Engineer: The target is a STAS/SEC14 domain-containing protein from Candidatus Lokiarchaeota, possibly just one domain of it.

Target sequence: MKRGNQYYSVEADQEKNRVHFVMQGTIPDVETISNFEPDWHTTVGELKSGFTILGDLSKCAPLPEDVEALNQQVQGWLMQQGCSKVAQLVGDLNVMSQVNSFAERSGMKNVLRAFNIRRTAEMWLDMK

Starting design, an 89-residue minibinder: SVVEKFREKADKFENTIEKFINMVPEALQDPKKKKVLIKKLRQLEKEVEKAKKEALKEVKDEEAREELKKTFEKLLRYVRELIDILENN

The two are predicted to dock like this:
């Protein structure tokens, strides 16, 4: 079941044990996405530990500080729930380089990678 | 054992494929890196094909042979798809 609004969506793919996540547009504040946390909680509840995330942020404008803080809080919770890999689709090559450089420097390259092609992201998530 | 030999080969191939997947984003933006990566992928394709043929010939246990066949066929699909992505983007 797909949950969200015009700015985000989360959907469990039980067959792949994967969340399909989209963030898009210009999100002005946390009130605009007030269901963000409960939507994530419900969606992950449909999956098993070791689930992967395919996050499409390629059409998302930079987030305000409060929205970014909320997203980071949820990301921390997702790791606690047993998330094994996160692939991020981005539209900006600089953002892609920044995410991948951060993942390498922080020892997270096996958990977090940015891509600009959906198929390569999916293949990476399928690797064990 | 013969089966263990081929399982270890498959694991090494999978690790190499993952490394190449991680190189794709940069390769798509650098024609020299793209050409090098395609060449490496085509060499890997030949190596996986050879390992598949050897496993099917040398592994006598039917269950293990079928396991290895499916494993190598999956790896070949990934290698070929990566080549297709690089050649068409």
């Amino acid at each position: 079941m797909k949950r969200g609004n015009q700015y985000y969506s989360v959907e469990a793919d039980q067959e792949k044990n994967r969340v399909h996540f989209v963030m898009q547009g210009t999100i002005p504040d946390v009130e605009t996405i007030s269901n963000f946390e409960p939507d994530w909680h419900t969606t992950v509840g449909e999956l098993k530990s070791g689930f992967t995330i395919l996050g499409d942020l390629s059409k998302c404008a930079p987030l305000p500080e409060d929205v970014e803080a909320l997203n980071q809080q949820v990301q921390g919770w997702l790791m606690q729930q047993g998330c094994s890999k996160v692939a991020q689709l981005v539209g900006d090559l600089n953002v892609m380089s920044q995410v991948n450089s951060f993942a390498e420097r922080s020892g997270m390259k096996n958990v977090l990678r940015a891509f600009n092609i959906r198929r390569t992201a999916e293949m990476w998530l399928d690797m064990k | 054992s013969v089966v263990e030999k081929f399982r270890e080969k498959a694991d090494k191939f999978e690790n190499t494929i993952e490394k190449f997947i991680n190189m794709v984003p940069e390769a798509l933006q650098d024609p020299k890196k793209k050409k090098v990566l395609i060449k490496k992928l085509r060499q890997l394709e030949k190596e996986v094909e050879k390992a598949k043929k050897e496993a099917l010939k040398e592994v006598k246990d039917e269950e293990a042979r079928e396991e290895l066949k499916k494993t190598f066929e999956k790896l070949l699909r990934y290698v070929r798809e990566l080549i297709d992505i690089l050649e068409n983007n």

How does the design sit?

Analyst: All structures and binding changes here are computed, and none has been observed experimentally. The binder lays helices 1 and 3 against the target's C-terminal region. From helix 1, E14, I17, I21 and V24 cover the target helix and loop bearing T120, M123, W124 and M127. Binder E18 pairs with target K85 and hydrogen-bonds to W124, while N22 hydrogen-bonds to R113. Further along, binder P25, L28 and Q29 meet target M96, I117 and L93, respectively. From helix 3, Y78, L82 and I85 lie against target M127, M123 and R119, and E81 and D84 form salt bridges with that arginine.

Engineer: We begin with Q29→M and L82→R. What happens?

Analyst: The variant is expected to be a much weaker binder. In the parent sequence, meaning the best design so far, Q29 touches target L93 and L82 rests on target M123. The variant has no reliable placement. Arginine may put a charge where methionine needs a nonpolar neighbor, though the mutations cannot be separated.

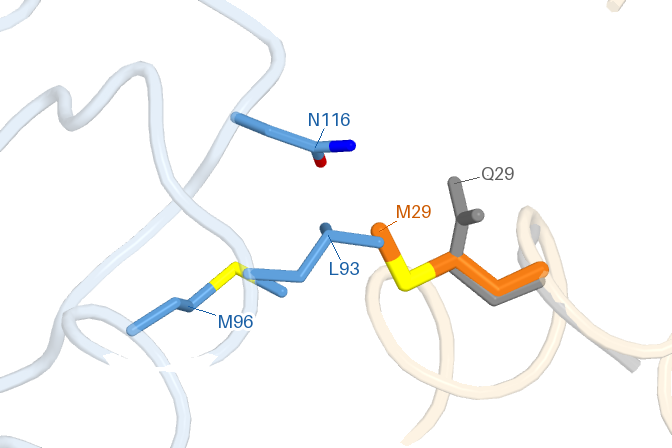
Q29→M on the parent's pose near target L93, M96 and N116, with the old side chain gray, the new one orange and target residues blue. Only one of the repeated predictions is pictured each time, with dashes for its possible hydrogen bonds; the text counts only contacts that most of the models share.

Engineer: What about E18→D, I21→L and Y78→F?

Analyst: This is expected to be a much stronger binder, and it becomes the parent sequence. The shorter D18 trades target K85 and W124 for a salt bridge with R113 and contact with M127. L21 lies on T120 and W124, whereas isoleucine touched M123, W124 and M127. F78, lacking the hydroxyl, keeps M123 and M127 and adds D126, whose backbone now accepts a hydrogen bond from binder K74. Binder N22, Q29 and N89 lose some packing. The central side chains may fit better, but no single mutation can take the credit.

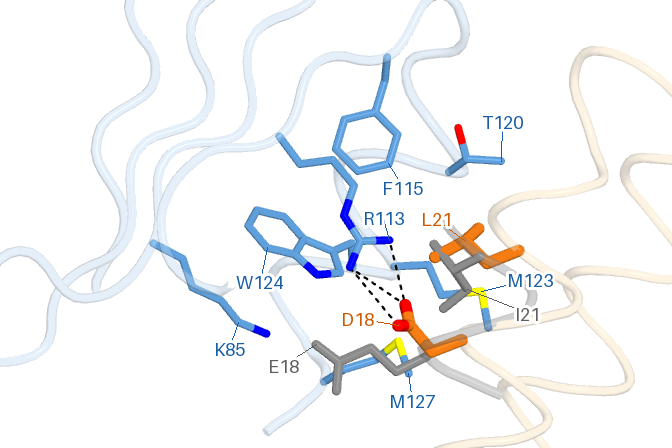
I21→L and E18→D near target K85, R113, T120, M123, W124 and M127.

Engineer: Next come E14→D, E81→F and I85→W.

Analyst: Expect a much weaker binder. In the parent, E14 reaches target M127 and the backbone of K128, while E81 and I85 meet target R119. The variant's position is uncertain. Phenylalanine cannot keep the salt bridge, tryptophan may crowd the arginine, and aspartate may fall short of K128.

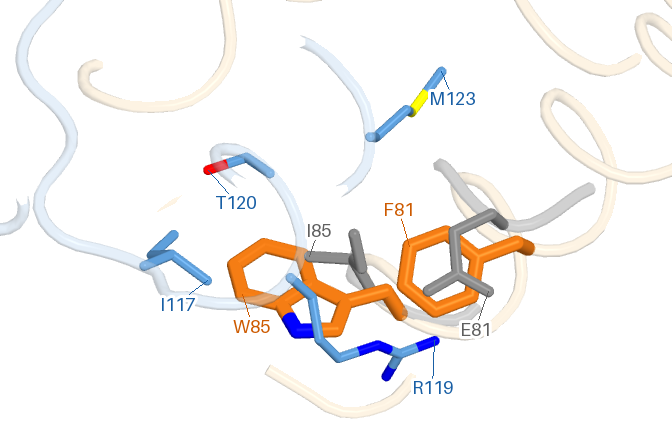
E81→F and I85→W on the parent's pose, near target I117, R119, T120 and M123.

Engineer: How do L28→F, Q29→H and E81→Q fare?

Analyst: They yield what is expected to be a much weaker binder, with no dependable pose. Binder L28 rests on target I117, and Q29 only grazes L93. Glutamine keeps the size of E81 but removes the charge that pairs with target R119. That could matter, as could the new rings on helix 1.

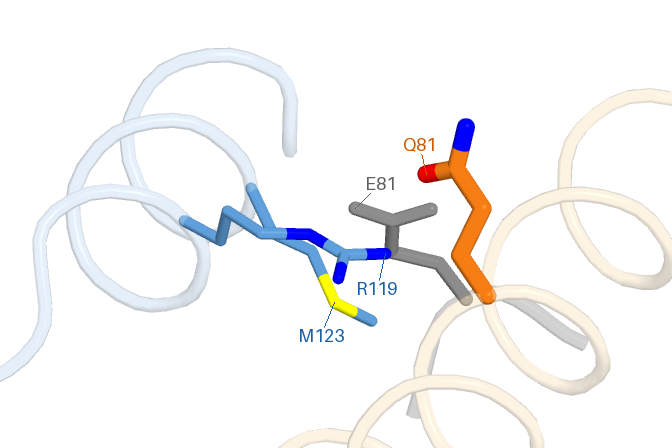
E81→Q on the parent's pose, beside target R119 and M123.

Engineer: And I17→Y with L21→V?

Analyst: A much weaker binder is expected. In the parent, I17 covers target M127, and L21, a helical turn away, covers T120 and W124. No clear arrangement emerges for the variant. Tyrosine adds bulk while valine shortens the reach, so the pair may spoil the nonpolar fit.

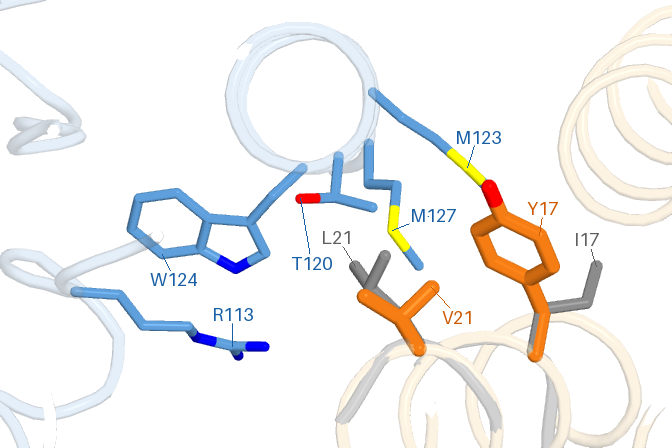
L21→V and I17→Y on the parent's pose, near target T120, M123, W124 and M127.

Engineer: What does the step with T16→I and Q29→I give?

Analyst: It is expected to give a stronger binder, which becomes the parent sequence. Position 16 in helix 1 has no lasting target contact before or after, and position 29 loses its faint touch on target L93. The contacts do not explain the gain.

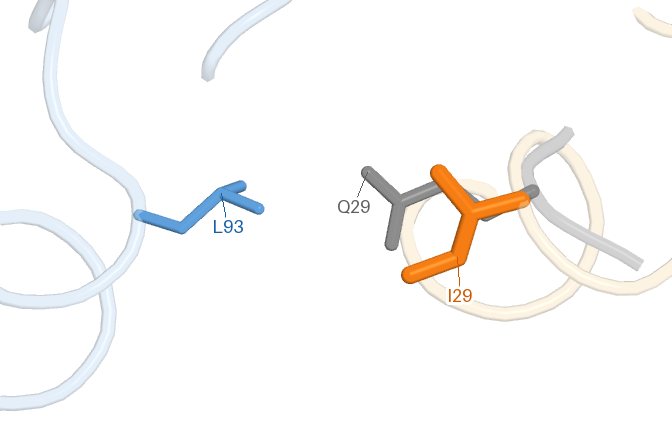
Q29→I near target L93.

Engineer: Suppose we make L21→A and E81→K.

Analyst: That design is expected to be a much weaker binder, and its placement is unresolved. Alanine probably leaves a gap where leucine covers target T120 and W124. On helix 3, lysine replaces the acid paired with target R119, so repulsion may add to the cost.

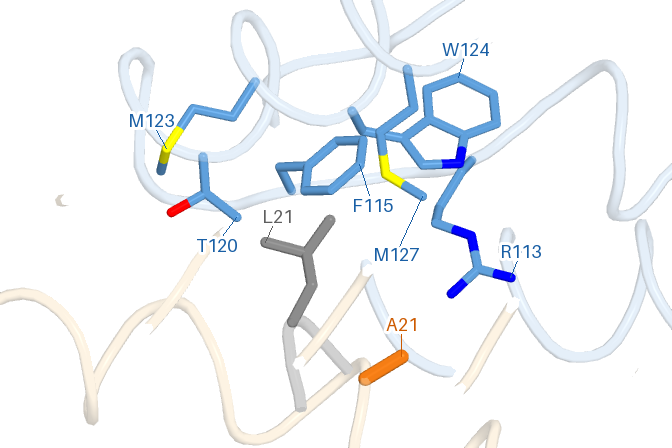
L21→A near target T120, M123, W124 and M127.

Engineer: What follows from D18→R, V24→S and F78→L?

Analyst: The expectation is a much weaker binder. R18 gives up the salt bridge with target R113, reaching M127 and the K128 backbone instead. S24 loses valine's hold on T120, and L78 keeps M123 but not D126 or M127. Binder L21 slips from T120 to M123, and binder D11 and E14 lose their polar links to K128. New hydrogen bonds, from the L21 backbone to R113 and from N22 to W124, apparently cannot compensate.

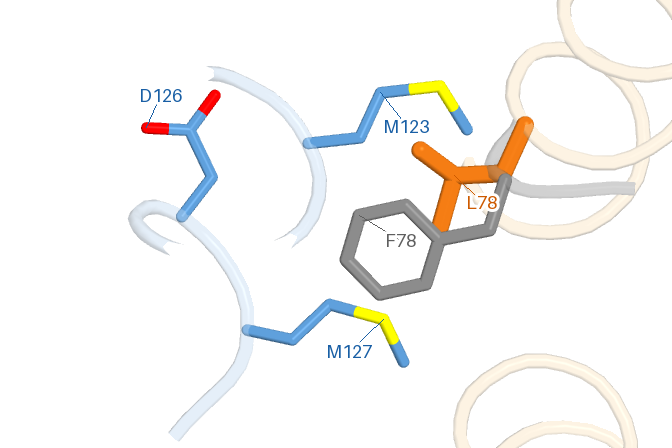
F78→L beside target M123, D126 and M127.

Engineer: Take D11→E, L21→V and K74→N.

Analyst: Together they are expected to make a much weaker binder, without a trustworthy pose. In the parent, D11 on helix 1 pairs with target K128, and K74 on helix 3 reaches the D126 backbone. Glutamate keeps the charge, but asparagine may be too short, and valine may again underfill the space by target T120 and W124.

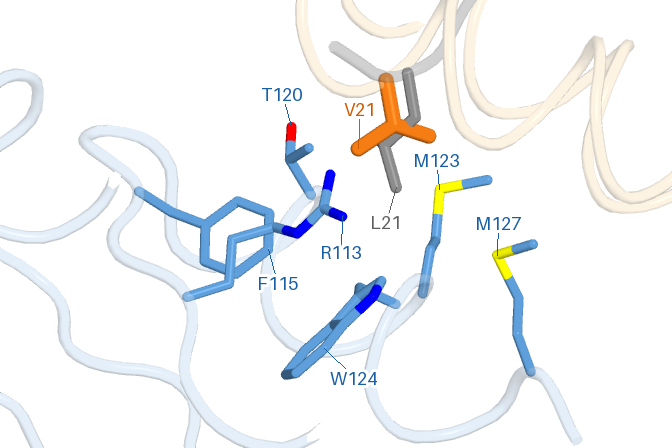
L21→V near target T120, M123, W124 and M127.

Engineer: How about L21→E and F78→E?

Analyst: This variant is expected to be a much weaker binder. The parent's leucine and phenylalanine cover a largely nonpolar patch including target W124, M123 and M127. The variant cannot be placed with confidence. Burying carboxylates there is probably costly, and E78 might also repel target D126.

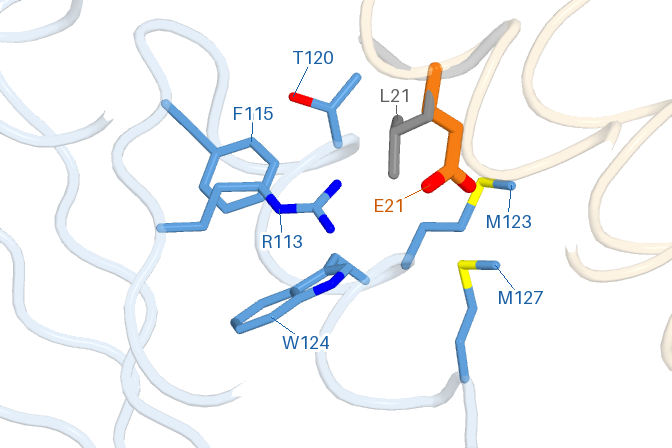
L21→E on the parent's pose, near target T120, M123, W124 and M127.

Engineer: And K74→L with L82→A, both on helix 3?

Analyst: Here a much weaker binder is expected, with an uncertain pose. Leucine's side chain cannot donate lysine's hydrogen bond to the target D126 backbone, and alanine offers less surface to target M123. Either loss could contribute.

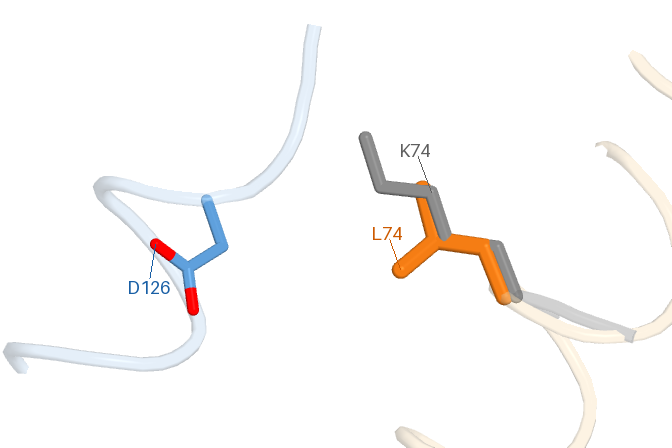
K74→L on the parent's pose, beside target D126.

Engineer: What do E14→D and K74→H do?

Analyst: The result is expected to be a much weaker binder. Both parent residues hydrogen-bond to backbone near the target's C-terminus, E14 at K128 and K74 at D126. No convincing pose remains. Both replacements are polar but shorter, which suggests that reach matters.

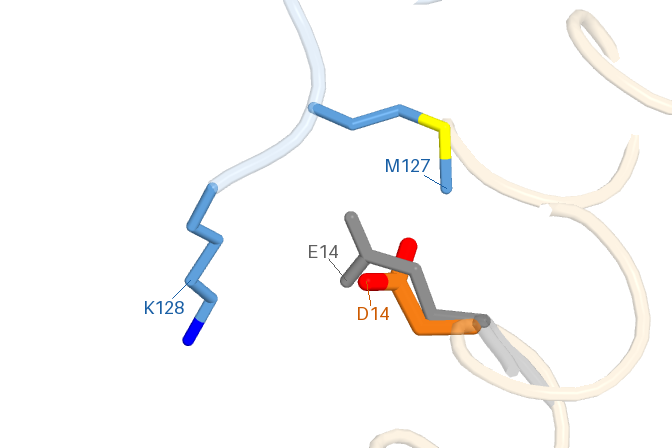
E14→D beside target M127 and K128.

Engineer: Now E14→D comes with L28→Y and L82→M.

Analyst: This combination, too, is expected to be a much weaker binder. Y28 still meets target I117, and M82 still meets M123. D14, however, only brushes M127 and loses K128, and binder D11 loses its salt bridge to that lysine. This points toward the shortened acid, without clearing the other mutations.

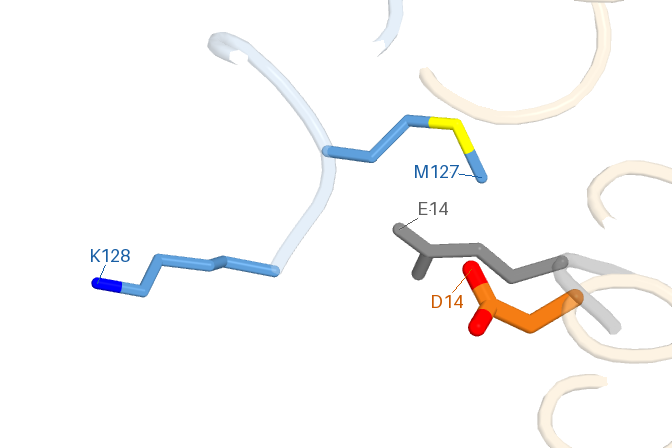
E14→D beside target M127 and K128.

Engineer: What of K12→I, L21→A and N22→S, all in helix 1?

Analyst: They are expected to produce a much weaker binder, whose position is unclear. K12 has no stable target contact to lose. More plausibly, alanine uncovers target T120 and W124, and serine is too short for asparagine's hydrogen bond to target R113.

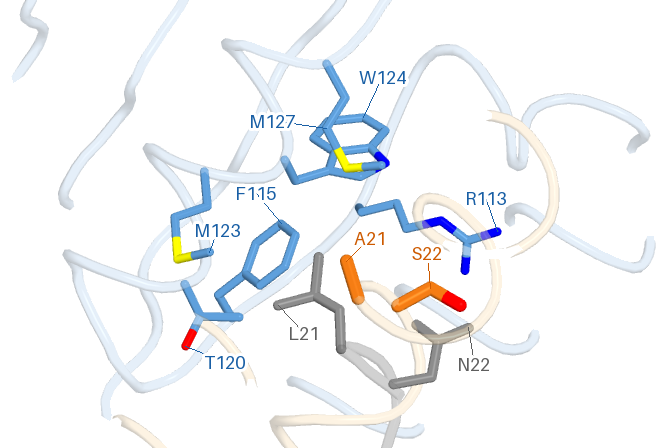
L21→A and N22→S near target R113, F115, T120 and W124.

Engineer: Consider E14→W, V24→Y and I85→D.

Analyst: Again, expect a much weaker binder with no settled pose. Large rings replace the glutamate at target K128 and the compact valine on T120, and may not fit. Aspartate could in principle pair with target R119, but it sacrifices isoleucine's packing there and adds another acid near binder E81 and D84.

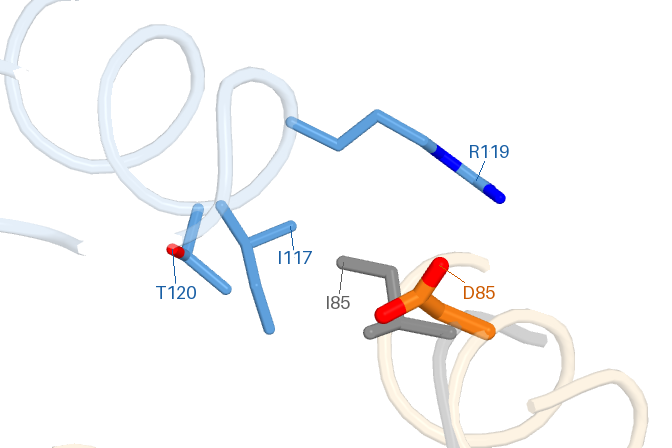
I85→D on the parent's pose, near target I117, R119 and T120.

Engineer: How does L21→I do with I85→Y?

Analyst: The pair is expected to make a much weaker binder. The pose shifts: I21 meets target F115 instead of T120 and W124, while Y85 stays on R119. Binder P25 moves from M96 to I117, F78 gains W124 and K74 touches K128, but D11 and E14 lose their polar links to K128. Isoleucine's branching or tyrosine's bulk may drive the move.

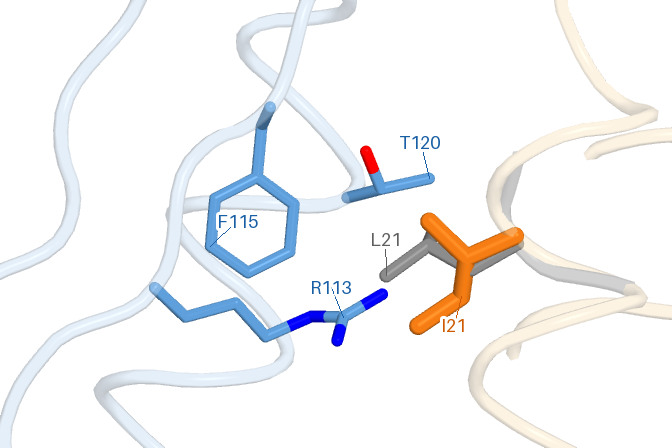
L21→I near target R113, F115 and T120, with the old binder laid onto the new pose.

Engineer: And L21→I with K74→M?

Analyst: That is also expected to be a much weaker binder. I21 leaves target T120 and W124 for M123. M74 loses the hydrogen bond to the D126 backbone and finds no lasting contact. Isoleucine has leucine's size but branches nearer the backbone, so shape may count, although the loss of lysine confounds the comparison.

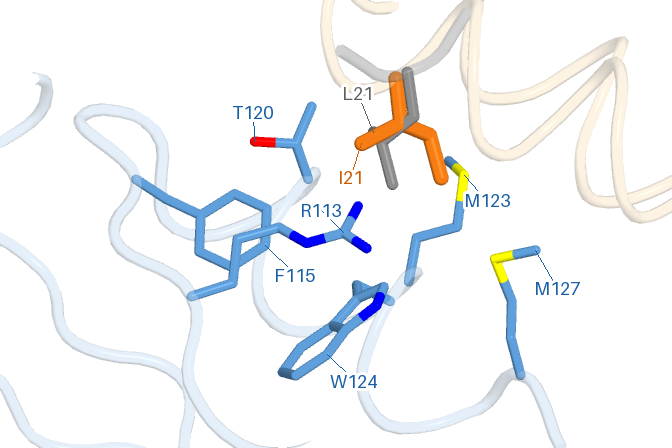
L21→I near target T120, M123, W124 and M127.

Engineer: What happens with D18→E and F78→M?

Analyst: A weaker binder is expected, though the drop is less severe. E18 keeps the salt bridge to target R113 and adds a hydrogen bond to W124 and contact with M127. M78 touches M123, D126 and M127, as phenylalanine does. The contacts do not account for the decline; perhaps the more flexible side chains cost more to hold in place.

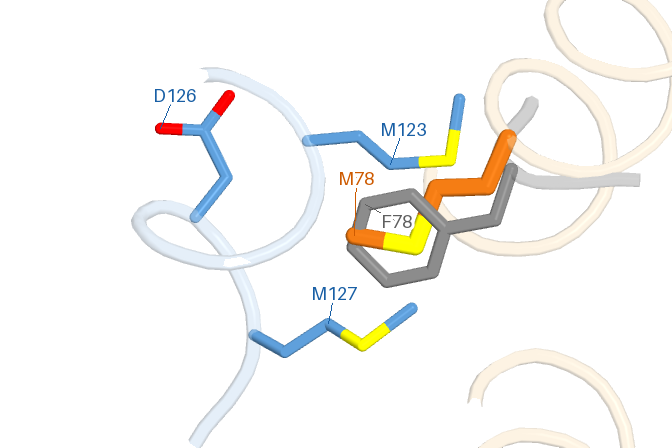
F78→M beside target M123, D126 and M127.

Engineer: Which design is best overall?

Analyst: The one carrying E18→D, I21→L and Y78→F, plus T16→I and Q29→I. It is expected to be a much stronger binder than the start, and its interface is predicted with confidence.

Final sequence: SVVEKFREKADKFENIIDKFLNMVPEALIDPKKKKVLIKKLRQLEKEVEKAKKEALKEVKDEEAREELKKTFEKLLRFVRELIDILENN

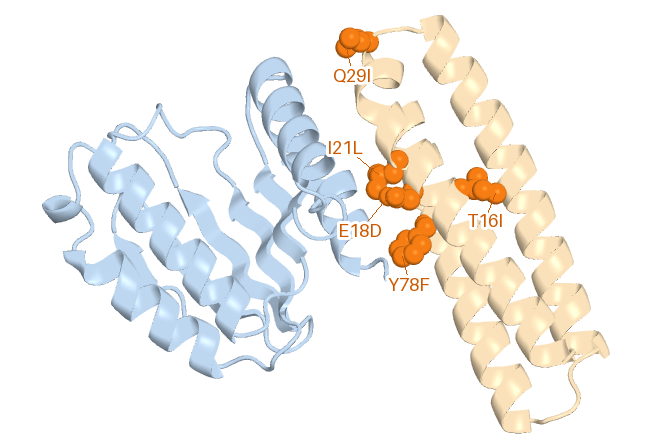
The final complex, with the target pale blue, the binder pale orange and side chains that differ from the start as orange spheres.

Engineer: So what does this target want from a binder?

Analyst: The predictions favor a closely fitted nonpolar center over target T120, M123, W124 and M127, built from binder L21 and F78 with I17, V24 and L82 around them. Binder P25, L28 and I85 extend the packing to target M96, I117 and R119.

Around that center, they favor acids facing the target's basic residues: binder D18 for R113, E81 and D84 for R119, and D11 for K128. Binder N22 adds a hydrogen bond to R113, while the long side chains of E14 and K74 reach the target's backbone at K128 and D126.

They disfavor shrinking or charging the center, beta-branching at position 21, shortening E14, replacing K74, removing the charge of E81, and adding large rings at the edges. Every step changes several residues together, so these preferences are inferences, best supported where a pattern recurs, as at binder positions 14, 21, 74 and 81.